The target is a DUF1963 domain-containing protein from Bacillota.

Target sequence: MTSYHMIFKNGYSGSLNKCGGLPTHLPEVWPQIDGTDLSFLFQLYCDEEKLNIPNTLCIQGYQLFEEGDYNSDIVVIQLPPNAKENIQQIGLSCPISPDYAGGDIEFEIVEETNIFEENEKNGIDVFASKLLGWHSENDFEEGNAFLGWLRDESPFVIGANCHCCLLVNAKGEVVTKFL

Starting minibinder: SMAFLKALMDEPSEKDMELAARKKASPEAVDALRDVKRRFDEVAAQGSTPELLKQAYDLSEERRQLAKGILRQ

A model of the two together, with the target as the first chain:
Amino acid sequence: MTSYHMIFKNGYSGSLNKCGGLPTHLPEVWPQIDGTDLSFLFQLYCDEEKLNIPNTLCIQGYQLFEEGDYNSDIVVIQLPPNAKENIQQIGLSCPISPDYAGGDIEFEIVEETNIFEENEKNGIDVFASKLLGWHSENDFEEGNAFLGWLRDESPFVIGANCHCCLLVNAKGEVVTKFL
Amino acid sequence: SMAFLKALMDEPSEKDMELAARKKASPEAVDALRDVKRRFDEVAAQGSTPELLKQAYDLSEERRQLAKGILRQ
């Protein structure tokens, strides 16, 4: 099964897939927790190859960042195809980590198997931040499809030291589950 | 598989101590994290029957909820 492992570059070259900075397109409503605006962390744009979500331009990750620390899990939203471009560069940006100022997200194609132990035997890290590939089917509600997951390691600080699983439900809504 | 669940528990449980220190979590919250890891290790040592896998999975969920409580204080 084909998986797309993320490679986090230093700096931006205008790629739509990125970690850090401000979002390229604006959500209709800026995400909040308890009335506090979240800070933008990453964006991944839909395509037919690795991120195929109906009626969706992109997904964006946000996190509550206060007083120099992260105070929430990552919140993921999806933007419709008609989302407006962030020409005026508005919003709040997460600092990503002390050692990484942000940049493009590139992808490496990795062929994974549907058996965890076989992937480990072959030296394949199935826990890398990725789109598609192997996952544990027992961790998801019936009808949810696996899109990928984000590992809690540089460049991400994912709350509670766990993977952020990206899923789509039967209604075409992106949802998260933390493992 | 139990190997997968161990991979989801071992490293994150070590990092939980760093999270607890950073958030100045109570001694009770730290003890709860240590207890869930100990209980997971006991289950994992018994084997990998469907019942043991479910217990291990539920313990991994318990760890995540404890860590979320610390994250949000």

All structures and effects on binding here are computed, not measured, and may be mistaken.

The first trial is L71->F, in the binder's third helix, where the leucine rests against target loop residues N71, S72 and G159. The substitution is predicted to be severely damaging. No reliable pose emerges, perhaps because a rigid aromatic ring is too bulky for this spot. The starting design remains the reference.

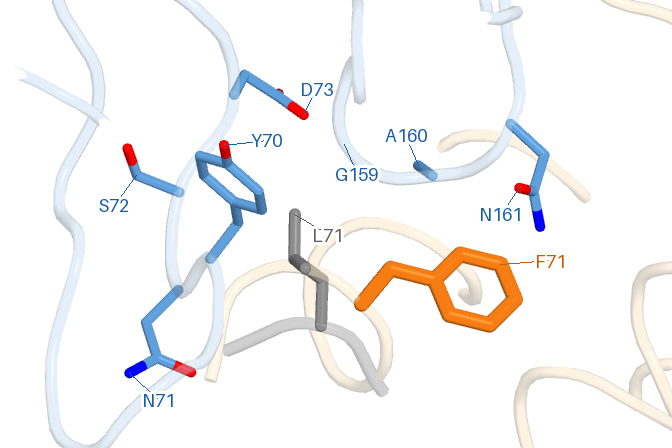
L71->F overlaid on the earlier pose near target N71, S72 and G159, with the old side chain gray, the new one orange and target residues blue. These views use one predicted model apiece and draw its polar contacts as dashes; the description keeps to bonds found in a majority of the models.

Next comes K23->T, in the first helix. The lysine forms a salt bridge with target D69 and hydrogen bonds to target N71 and the Y70 backbone. The prediction is again heavily damaging, and the lysine stays. The variant cannot be placed with confidence, but threonine probably lacks both the reach and the charge for this loop.

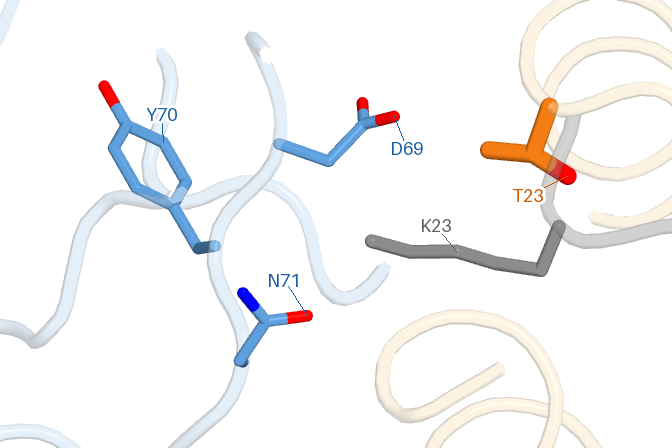
K23->T beside target D69, Y70 and N71.

P12->Q replaces a first-helix proline that lies against target N161. This is predicted to be strongly advantageous, and the variant becomes the reference. Glutamine hydrogen bonds to the target backbone at N161 and L179. Binder F4 gains contact with target W149 and L179, and binder A7 with F116, while binder S1 and K23 lose their hydrogen bonds. The benefit may owe more to removing proline than to the new bonds, since proline constrains a helix and has no backbone amide hydrogen to donate.

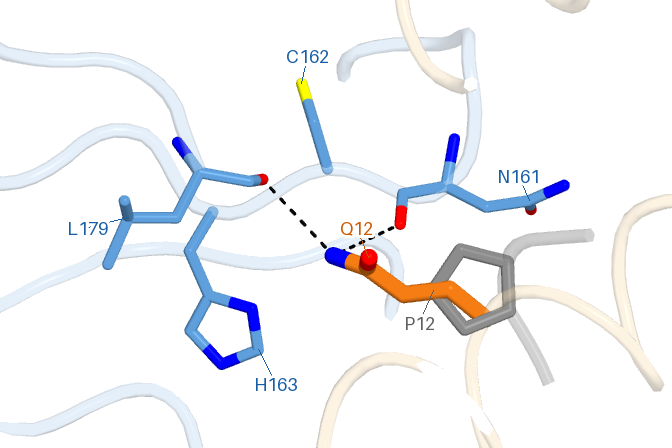
P12->Q with target N161, C162, H163 and L179.

F4->N alters the start of the same helix, where phenylalanine sits among target F116, F127, W134, S136, W149 and L179. It is predicted to be advantageous and is carried forward. Asparagine lies against W134 and S136 and hydrogen bonds to W134 and the H135 backbone. Binder S1 now reaches target N138, A7 meets W134 and L8 meets S136, although A7 leaves F127, E11 loses a salt bridge to R151, and K15 a hydrogen bond to N161. Well-placed polar bonds to this loop apparently outweigh the lost aromatic packing.

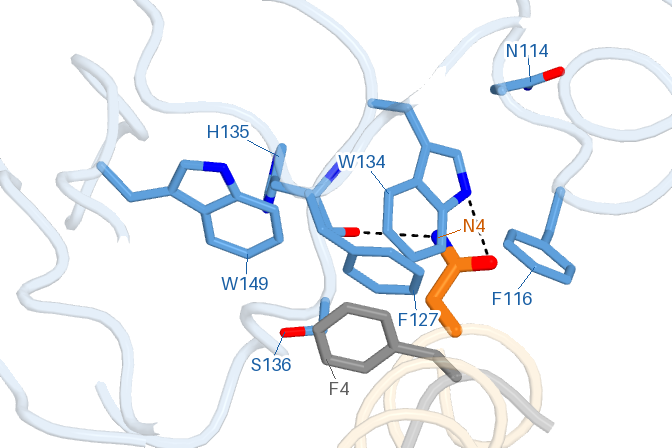
F4->N among target F116, F127, W134, H135, S136 and W149.

In the third helix, R64->N changes an arginine that pairs with target D73 and leans on C162. A large damaging effect is predicted, so the reference stands. There is no dependable pose to inspect, but a short, neutral side chain would presumably forfeit the salt bridge and much of the packing.

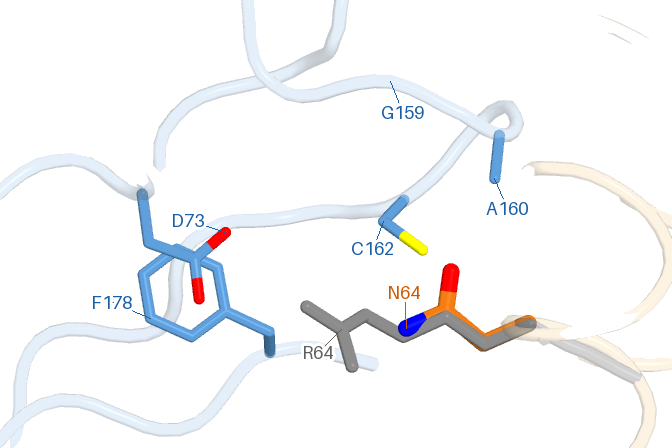
R64->N superimposed on the earlier pose, with target D73, C162 and F178.

The neighbouring arginine, which hydrogen bonds to the target backbone at A160, is the subject of R63->Y. This too is predicted to be very damaging and is dropped. The binder's placement becomes uncertain. Plausibly, a stiff ring cannot bring a donor to the backbone as the long, flexible arginine does.

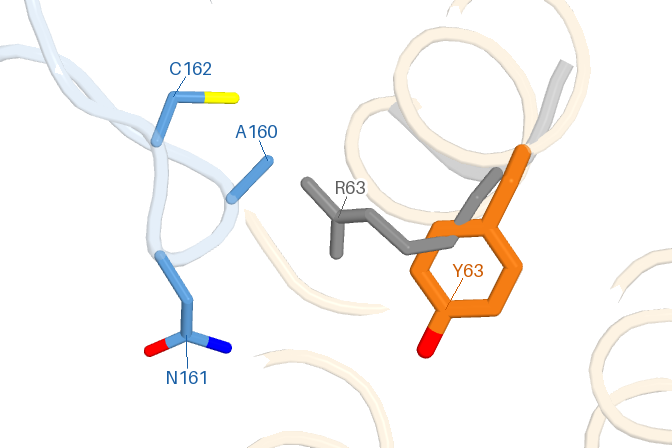
R63->Y overlaid on the earlier pose beside target A160, N161 and C162.

L71->E returns to binder position 71, where the leucine now touches only target G159. The substitution comes out as advantageous in the prediction, giving a new reference. Glutamate keeps the G159 contact and adds a hydrogen bond to the A160 backbone, and binder K15 recovers its bond to N161. These gains seem to offset the like charge of nearby target D152. Taken with the phenylalanine result, this suggests a site suited to a flexible side chain with a polar tip.

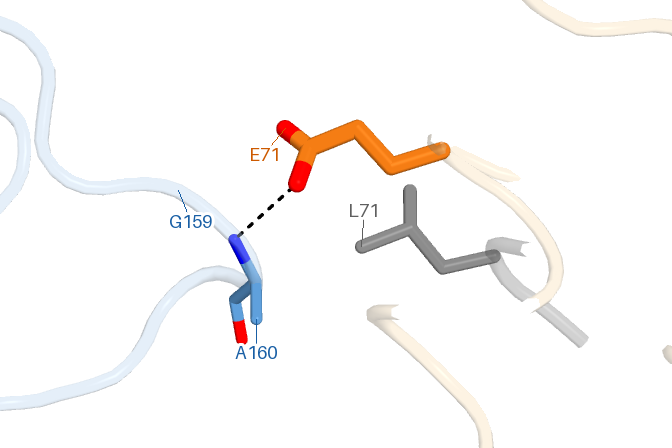
L71->E against target G159 and A160.

K15->L changes a first-helix lysine that lies along target N161 and hydrogen bonds to it through its own backbone. Leucine is predicted to be highly damaging and is not kept. No trustworthy pose results. A backbone bond could in principle survive, so the likelier cause is the shorter, branched, nonpolar side chain fitting poorly beside this polar loop.

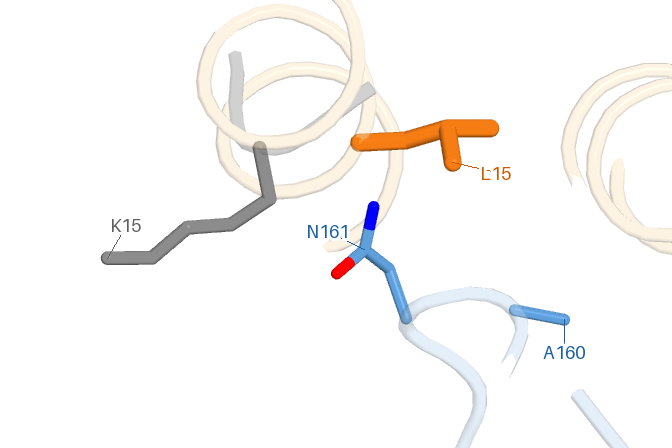
K15->L superimposed on the earlier pose near target A160 and N161.

At the binder's N-terminus, S1->H replaces a serine whose backbone hydrogen bonds to target N138. Histidine is predicted to be tolerated, with no real gain, and the reference is unchanged. It only grazes target E137, and binder L53 slips off N138. These peripheral contacts appear to matter little.

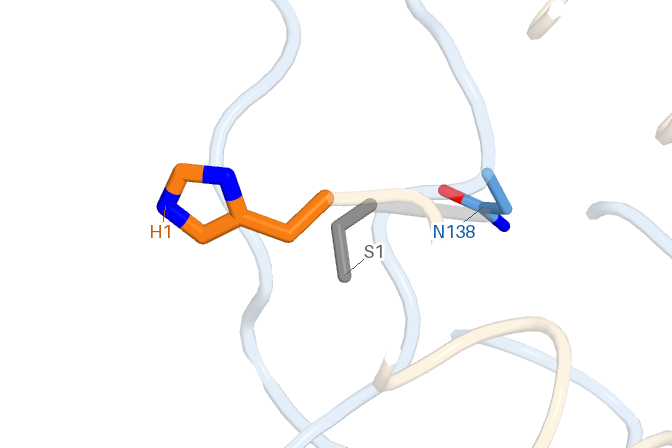
S1->H near target N138.

L53->P acts on that third-helix leucine, which rests on target N138. The predicted effect is severely damaging, and leucine is retained. Proline makes no stable contact with the target, and hydrogen bonds disappear from binder S1 and Y57 to N138 and from Q12 to N161. Since the leucine contact was lost harmlessly in the previous trial, distortion of the helix is the more probable explanation.

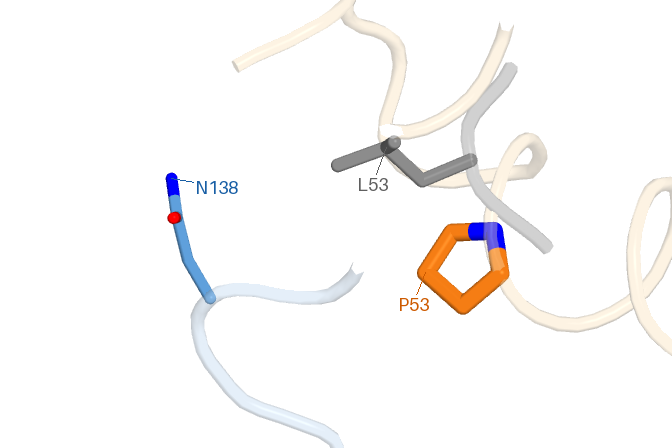
L53->P near target N138.

R64->E reverses the charge of the arginine that pairs with target D73 and now lies on both C162 and F178. It is predicted to be strongly damaging, leaving the reference as it is. The complex cannot be modelled with confidence. Glutamate would likely be repelled by D73, though asparagine also fared badly, so losing arginine's length and positive charge may be enough.

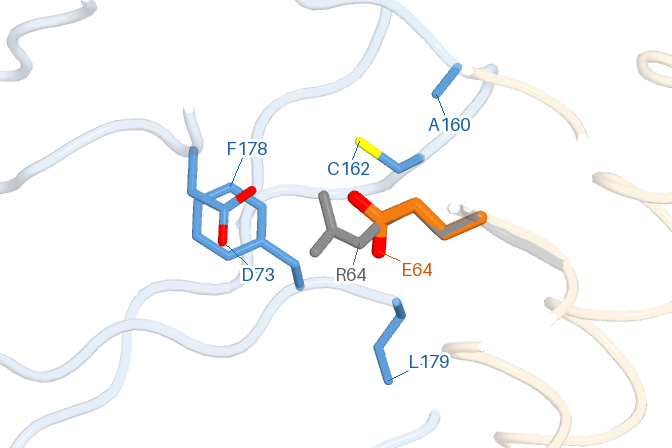
R64->E overlaid on the earlier pose, with target D73, C162 and F178.

E11->Q neutralizes a first-helix glutamate that, in the current reference, touches target F127 and again forms a salt bridge with R151. The prediction is that it is tolerated, with essentially no change, and it is not adopted. Glutamine keeps the F127 contact without the salt bridge, while binder L53 leaves N138. The charge pair therefore seems dispensable.

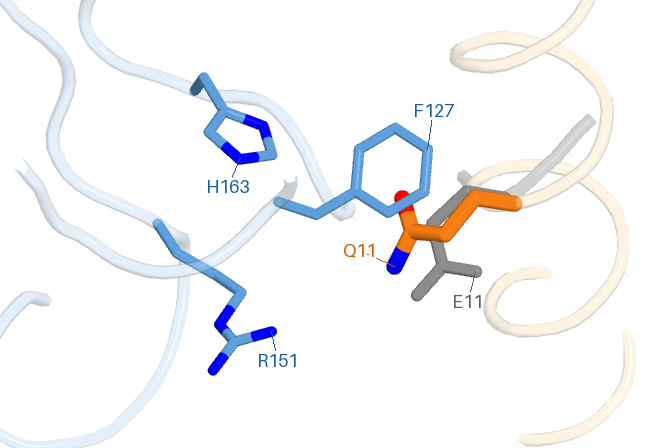
E11->Q with target F127, R151 and H163.

Q12->A trims the glutamine that hydrogen bonds to the target backbone at N161 and L179. Alanine is also predicted to be tolerated, though no better, so glutamine stays. It scarcely reaches N161, and binder L8 picks up target W149. That the hydrogen bonds can go at no evident cost supports the idea that the earlier gain came mainly from removing proline.

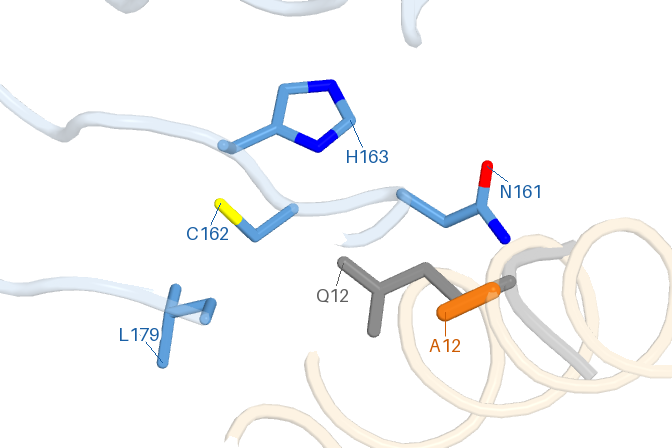
Q12->A beside target N161, C162, H163 and L179.

N4->T exchanges the asparagine that sits on target W134 and S136 and bonds to the H135 backbone. Here the prediction is heavily damaging, and the reference holds. Threonine touches F127 and W134 but makes no bond to H135. Binder S1 also loses target N138, L8 loses S136, and E11 loses F127. Being small and polar is apparently insufficient: the reach and geometry of asparagine's amide probably help position this end of the helix.

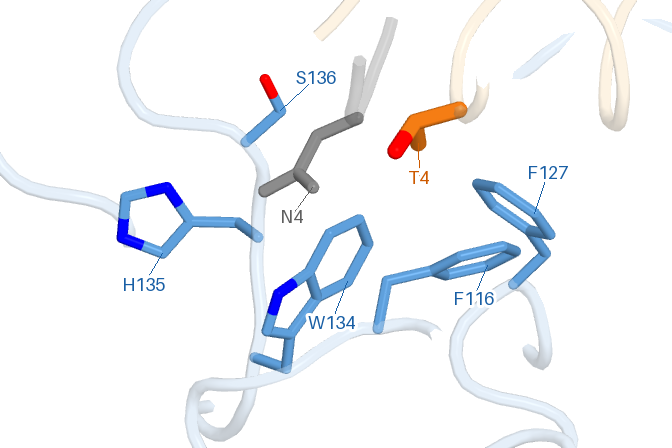
N4->T among target F127, W134, H135 and S136.

Y57->H changes a third-helix tyrosine that hydrogen bonds to target E137 and the N138 backbone and lies against F140, K177 and L179. It is predicted to be tolerated, performing about like the reference, and is not carried forward. Histidine only brushes N138, K177 and L179. The contacts do not explain why so much can be lost with so little effect.

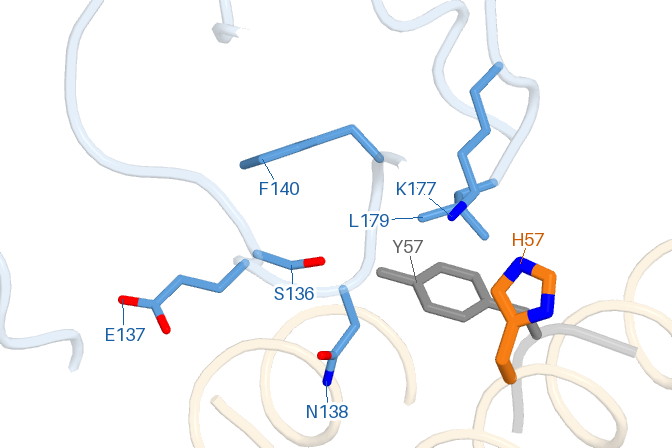
Y57->H with target E137, N138, F140, K177 and L179.

The best design overall combines P12->Q, F4->N and L71->E. It has a confidently modelled interface and is predicted to be a large improvement on the start.

Final minibinder: SMANLKALMDEQSEKDMELAARKKASPEAVDALRDVKRRFDEVAAQGSTPELLKQAYDLSEERRQLAKGIERQ

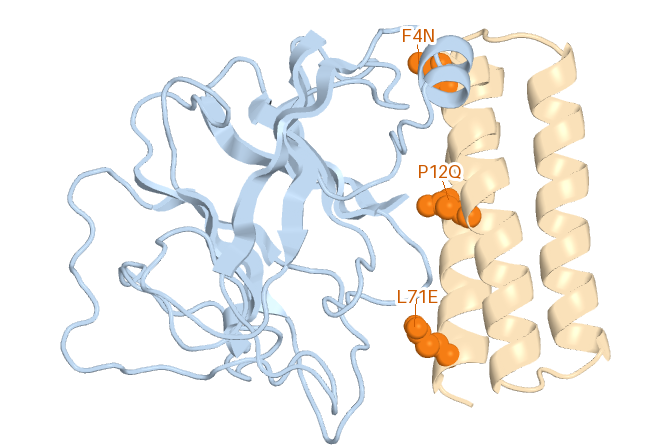
The final complex, with the target pale blue, the binder pale orange and the side chains that differ from the start as orange spheres.

Against this target, the predictions favor a binder that engages the G159 to C162 loop with long, flexible, polar side chains: K15 along target N161, R63 and E71 at the A160 backbone, and R64 over C162 and F178, paired with D73. Binder K68 and R72 add salt bridges to target D73 and D69, though neither was tested. At the other end of the site, binder position 4 does best with asparagine bonded to the target's H135 backbone, while the untested A7 and L8 supply nonpolar packing on target F116, W134, F127 and L179.

Binder position 12 accepts glutamine or alanine, and positions 1, 11 and 57 each allow the one alternative tried. The predictions argue against proline at 12 or 53, phenylalanine at 71, tyrosine at 63, leucine at 15, threonine at 4, and a short neutral or acidic residue at 64. Lysine is also favored over threonine at 23, although that comparison comes from the starting design and K23 lies outside the final interface.